# Redesigning a nanobody against a SnoaL-like protein

The target is a SnoaL-like domain-containing protein from Actinomycetes.

Target sequence: MTNISPLPPTNTGLVTAETVTSWIEKYLRAWETNDRDDIAALFTEDAEYHERPFDTEWIGREDIIQGWRGRWEWQQGGWTFESTISGIHDRTAVITGLGHYTELGDFDNVWTVTFDELGRCTRFEMVNTERP

Starting nanobody, numbered sequentially along the chain: ELQLVESGGGLVQAGGSLTVSCAASGFTLSRYAMGWSRQAPGKERELVAYILRSGIIKYEDTVKGRFTISRDNAKNTLYLQMNSLKPEDTAMYYCARLIPSAGGLGYWGQGTQVTVSG

Structure prediction before any mutation:
Amino acid sequence: MTNISPLPPTNTGLVTAETVTSWIEKYLRAWETNDRDDIAALFTEDAEYHERPFDTEWIGREDIIQGWRGRWEWQQGGWTFESTISGIHDRTAVITGLGHYTELGDFDNVWTVTFDELGRCTRFEMVNTERP
Amino acid sequence: ELQLVESGGGLVQAGGSLTVSCAASGFTLSRYAMGWSRQAPGKERELVAYILRSGIIKYEDTVKGRFTISRDNAKNTLYLQMNSLKPEDTAMYYCARLIPSAGGLGYWGQGTQVTVSG
Repeated sequence: MTNISPLPPTNTGLVTAETVTSWIEKYLRAWETNDRDDIAALFTEDAEYHERPFDTEWIGREDIIQGWRGRWEWQQGGWTFESTISGIHDRTAVITGLGHYTELGDFDNVWTVTFDELGRCTRFEMVNTERP
Repeated sequence: ELQLVESGGGLVQAGGSLTVSCAASGFTLSRYAMGWSRQAPGKERELVAYILRSGIIKYEDTVKGRFTISRDNAKNTLYLQMNSLKPEDTAMYYCARLIPSAGGLGYWGQGTQVTVSG
């Protein structure tokens, strides 16, 4: 006799470093591939994506995909990206990073990423600060 | 502090020419990737021309062959020469330092208006 009653929730609300690291790897892969499915896998349907110091704002996964696929035009010449998880509180991670862009220069990054219980991003904010 | 001041905009007839300028202060313009963007009423800002740190120059397809970006290092000034102007080129024109984000634009001035009539 199989029991079809719902199992207790297995996800109790905390995000682990492993979840955050896996998500960052997927983010960087999506950045490299610029593939629609890779981008979509990162975000919930109603996710928000914000970049500063400009008021870039994409609301909803489809808008994120469209905006993401357009941005590579400005990053010609190649890039590398290094990151470290600076902290995790509840379902929000703060990630610090350093982007090296052959044609644009070096940029300090701070990402604030909020996750759902399945490890998908519900809200992303990136702050770029140009290094002299 | 960092400043970018655009000038040289105005009213011009279709088919005419206009050059807009961007004076930079607080940094050496030639050390950075720089670009010109424009924003027409009710439209998103779009990057129309840029010059990379390596000196490579790129243009948006709709302006290619008509617009020329250049810089004068002695004056710390970026230029956009616009020829064969069309009414569709009517916009506020901004210069900016490029950054690796959506839109590609960072640190821009107040802009200079270009209006193409006819």

Every structure and binding outcome here is a computed prediction, not a measurement.

## Candidate 1

Problem: The binder changes L to Y at position 98, P to A at 100 and S to K at 101. P100 rests against target Y101, L104 and F107, while the other two make only light contact. Should I expect these edits to boost binding?

Solution: No, expect a decline. No reliable bound pose emerges. Losing proline's rigidity and hydrophobic contact may hurt, though its effect is not isolated.

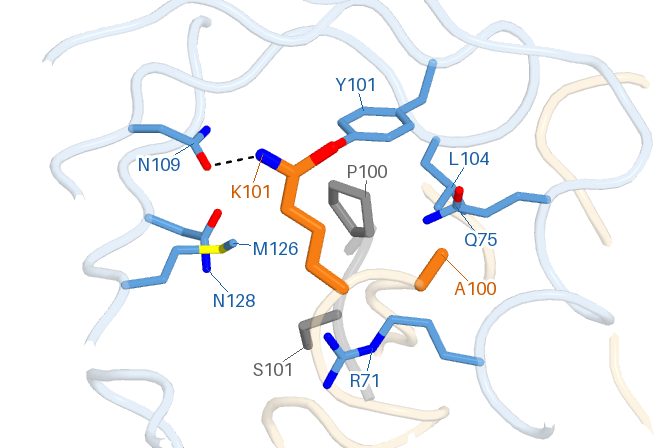
S to K at 101 and P to A at 100 near target Q75, Y101 and L104, with old side chains gray, new ones orange and target residues blue. Throughout, dashed lines are the polar contacts of just the one model drawn; only those that persist from model to model count as bonds in the text.

## Candidate 2

Problem: The edits are A to Q at position 102, L to M at 105 and Y to V at 107. A102 touches target W58, and its backbone hydrogen-bonds to E51. The other two graze target F54. Does this reduce affinity?

Solution: Yes, predicted affinity seems to decrease. The new contacts are uncertain, but glutamine may be too large for alanine's place.

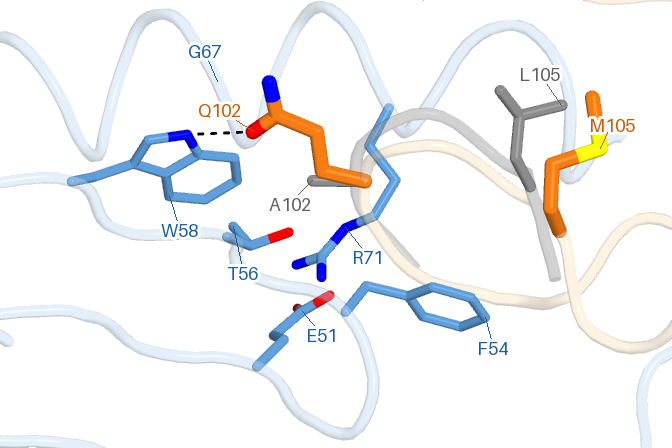
A to Q at 102 and L to M at 105, near target E51, F54 and W58.

## Candidate 3

Problem: Take I to T at position 99, G to F at 103 and L to M at 105. I99 lies against target F54 and F107, while the others brush W74 and F54, respectively. Any binding penalty?

Solution: None is predicted, and no bonus either, so the start remains the working design. T99 keeps both aromatic contacts, and the backbones of binder T99 and P100 gain hydrogen bonds to target W74 and Q75, respectively. Binder F103 and M105 stay peripheral. The new bonds may offset threonine's smaller hydrophobic surface.

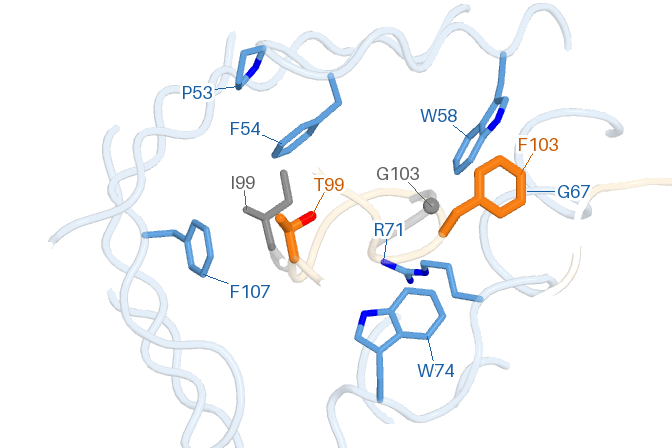
I to T at 99 and G to F at 103, near target F54, W74 and F107.

## Candidate 4

Problem: The binder changes Y to H at position 50, R to N at 97 and G to I at 106. Y50 hydrogen-bonds to target Q76, R97 forms a salt bridge with target E130, and G106 skims target F54. What is the consequence for target engagement?

Solution: Probably weaker engagement, with no dependable pose predicted. Short, neutral asparagine cannot keep the salt bridge, which may contribute.

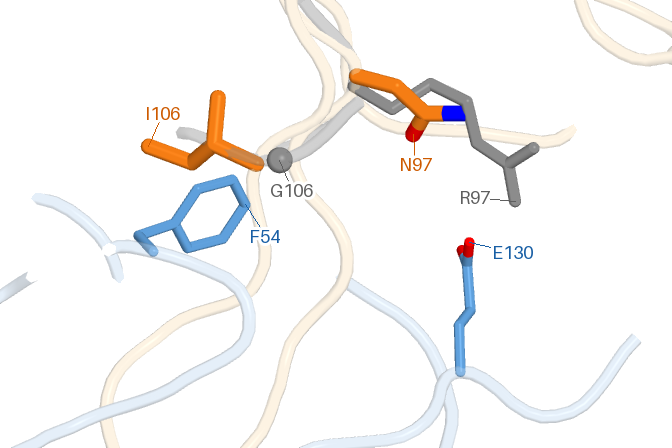
G to I at 106 and R to N at 97, overlaid on the earlier pose near target F54 and E130.

## Candidate 5

Problem: Consider R to D at position 53, P to Y at 100 and L to I at 105. R53 contacts target E103 and L104, P100 meets target Y101, L104 and F107, and L105 grazes target F54. How well does this binder bind afterward?

Solution: Probably less well than before, and its predicted placement is unclear. Aspartate may repel target E103, and tyrosine may crowd proline's niche.

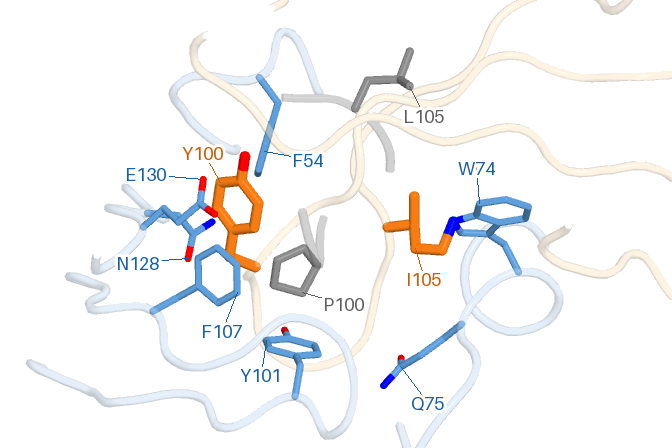
P to Y at 100 and L to I at 105, near target F54, Y101 and F107.

## Candidate 6

Problem: The edits are A to K at position 33, L to H at 52 and S to K at 101. L52 leans on target E103, which A33 just reaches. S101 lightly touches target E51, R71 and their neighbors. Should I expect a boost in binding?

Solution: No, expect a decline. There is no trustworthy pose to explain it, though long lysines may not fit where small residues sit.

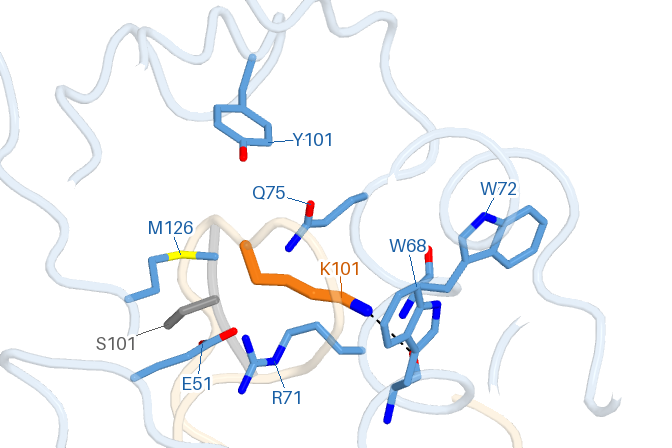
S to K at 101, near target E51, R71 and Q75.

## Candidate 7

Problem: Take S to G at position 54, R to N at 97 and S to D at 101. S54 hydrogen-bonds to target E103, R97 pairs with target E130, and S101 brushes target E51. Does this reduce affinity?

Solution: Yes, modelled affinity seems to decrease, and the pose is unresolved. Plausibly, two target glutamates lose side-chain partners while a third meets a like charge.

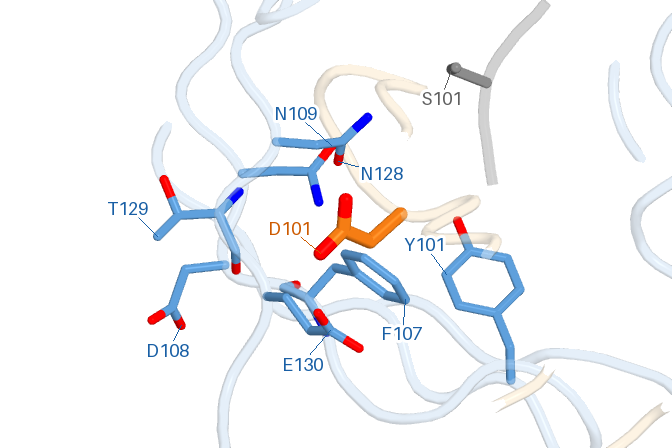
S to D at 101, overlaid on the earlier pose near target Y101, F107 and N128.

## Candidate 8

Problem: The binder changes L to Y at position 52, I to R at 56 and G to A at 106. L52 rests on target E103, I56 just reaches it, and G106 skims target F54. Any binding penalty?

Solution: None; it's a predicted bonus, and this becomes the working design. R56 forms a salt bridge with target E103, Y52 covers target E103 and L104, and A106 settles against target F54. The backbone of binder P100 gains a hydrogen bond to Q75, while that of R53 loses its bond to E103. Charge pairing and fuller packing may share the credit.

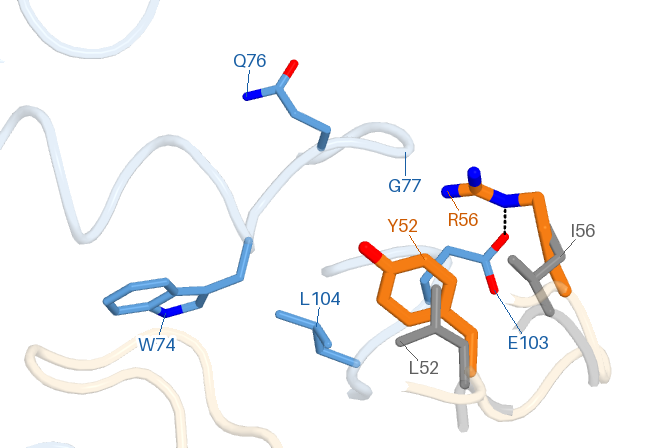
L to Y at 52 and I to R at 56, near target E103 and L104.

## Candidate 9

Problem: Consider Y to W at position 52, S to T at 54 and R to K at 56. The old residues all engage target E103, through packing, a hydrogen bond and a salt bridge, respectively. What do you predict for target engagement?

Solution: Probably weaker engagement, with no convincing complex modelled. Each edit keeps similar chemistry, so exact shape may matter around target E103.

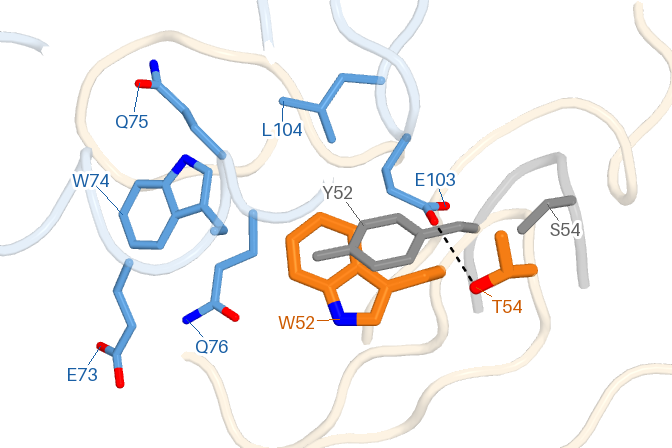
Y to W at 52 and S to T at 54, near target E103 and L104.

## Candidate 10

Problem: The edits are Y to L at position 52, R to T at 56 and G to S at 103. Y52 covers target E103 and L104, R56 pairs with that glutamate, and binder G103 grazes target W74. How well does the result bind?

Solution: Probably less well than before, with an uncertain predicted pose. Threonine's inability to form the salt bridge is a likely factor.

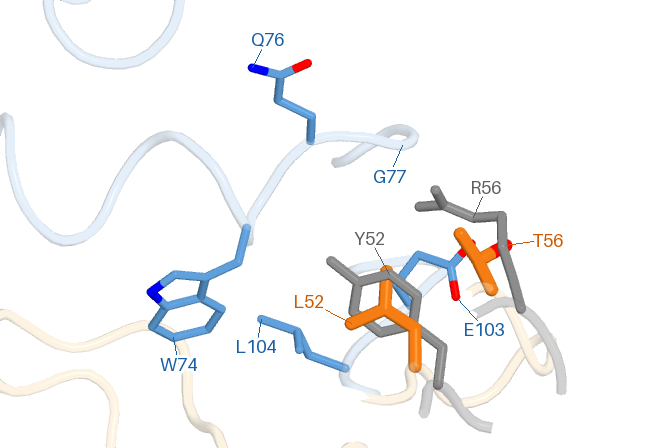
Y to L at 52 and R to T at 56, near target E103 and L104.

## Candidate 11

Problem: Take Y to F at position 32, R to N at 53 and A to Q at 102. Y32 touches target E130, and R53 touches target E103. A102 nestles against target E51, T56 and W58, with a backbone hydrogen bond to E51. Should I expect a boost in binding?

Solution: No, expect a large decline. Contacts cannot be assigned reliably. Removing a hydroxyl and a positive charge near glutamates may compound crowding at binder position 102.

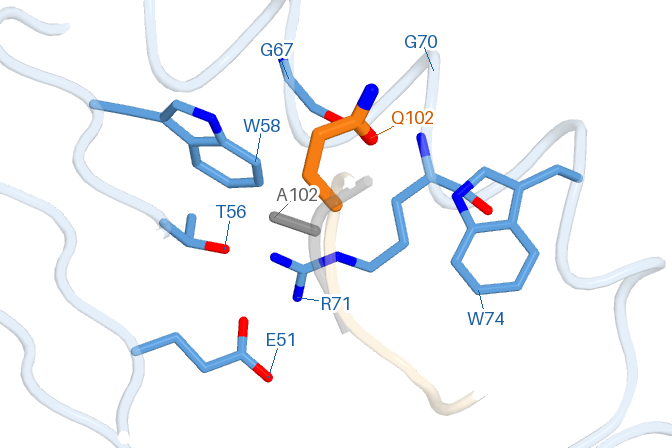
A to Q at 102, near target E51, T56 and W58.

## Candidate 12

Problem: The binder changes Y to H at position 32, G to L at 103 and G to Y at 104. Y32 lies against target E130, and both glycines brush target W74. Does this reduce affinity?

Solution: Yes, computed affinity seems to decrease, and no clear pose results. The CDR3 loop may need the flexibility of at least one of these glycines.

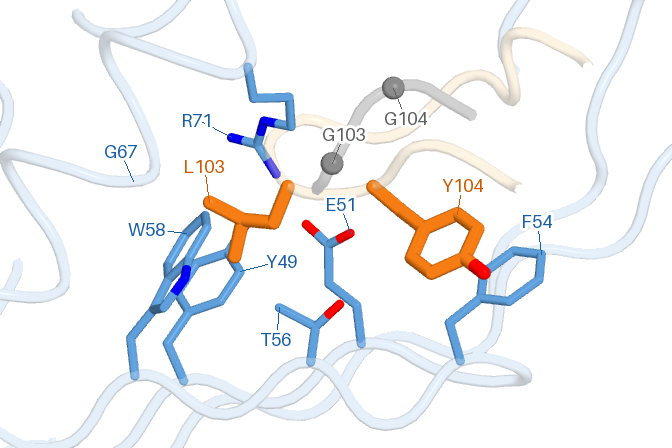
G to L at 103 and G to Y at 104, overlaid on the earlier pose near target E51, W58 and R71.

## Candidate 13

Problem: Consider R to G at position 56, I to K at 99 and S to T at 101. R56 pairs with target E103, I99 contacts target F54 and F107, and S101 hydrogen-bonds to target E51. Any binding penalty?

Solution: Yes, a predicted penalty. The geometry is uncertain, but losing a salt bridge and placing a charge in a hydrophobic patch could both hurt.

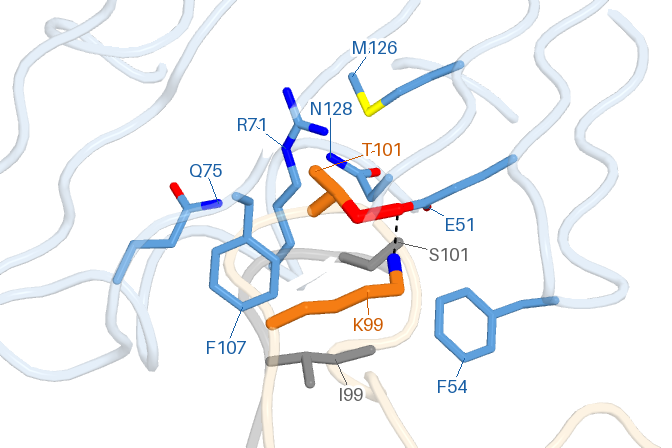
S to T at 101 and I to K at 99, near target E51, F54 and F107.

## Candidate 14

Problem: The edits are Y to R at position 32, Y to K at 52 and I to F at 99. Y32 touches target E130, Y52 covers target E103 and L104, and I99 meets target F54 and F107. What is the consequence for target engagement?

Solution: Much stronger engagement is predicted, and this becomes the working design. R32 forms a salt bridge with target E130 and hydrogen-bonds to the backbone of R131. K52 touches target E103. F99 spreads across target P53, F54, F107, N128 and E130, and its backbone hydrogen-bonds to W74.

Elsewhere, binder R53 regains a backbone bond to target E103 and reaches G105. Binder A33 gains packing against target L104 as L98 and P100 lose it, and A102 loses its bond to E51. Complementary charge and broader aromatic packing probably outweigh the losses, though no single edit can claim the gain.

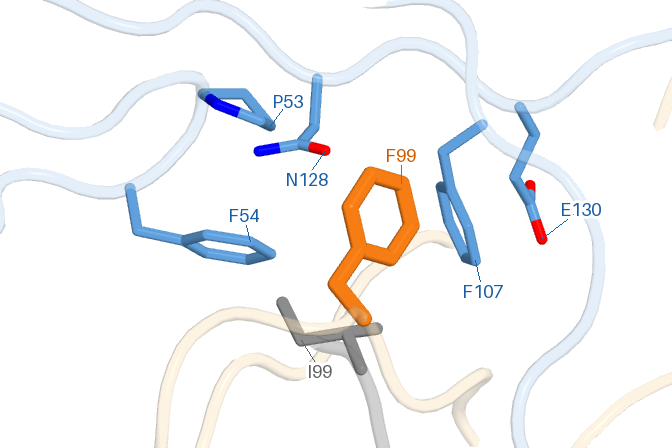
I to F at 99, near target P53, F54, F107, N128 and E130.

## Candidate 15

Problem: Take F to L at position 99, S to M at 101 and G to Y at 103. F99 fills the patch around target F54 and F107, S101 hydrogen-bonds to target E51 and W74, and binder G103 skims W74. How well does this binder bind afterward?

Solution: Probably far less well than before, with no credible pose predicted. Losing the ring and serine's hydroxyl while adding bulk nearby may spoil the loop's fit.

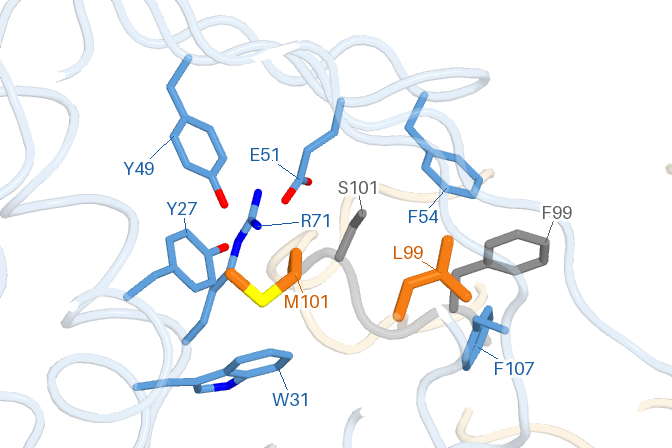
S to M at 101 and F to L at 99, near target E51, F54 and F107.

## What the target wants

Candidate 14 is the best overall, carrying R32, K52, R56, F99 and A106. It is predicted to bind far better than the start, with moderate confidence in its interface.

Final sequence: ELQLVESGGGLVQAGGSLTVSCAASGFTLSRRAMGWSRQAPGKERELVAYIKRSGRIKYEDTVKGRFTISRDNAKNTLYLQMNSLKPEDTAMYYCARLFPSAGGLAYWGQGTQVTVSG

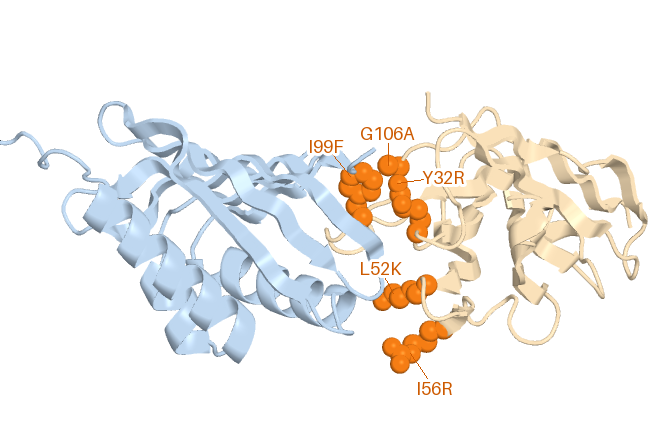
The final complex, with the target pale blue, the binder pale orange and side chains that differ from the start as orange spheres.

The predictions favor positive and polar partners for two target glutamates: binder R32 and R97 at E130, and binder R53, S54 and R56 at E103, with tyrosine or lysine alongside at 52. They also favor phenylalanine at binder position 99 and proline at 100 against the target's aromatic F54, Y101 and F107, followed by small residues, with S101 hydrogen-bonding to target E51.

They disfavor designs that remove those arginines, put acids beside target glutamates, or enlarge binder positions 101 and 102. Because the edits come in groups, each of these preferences is an inference.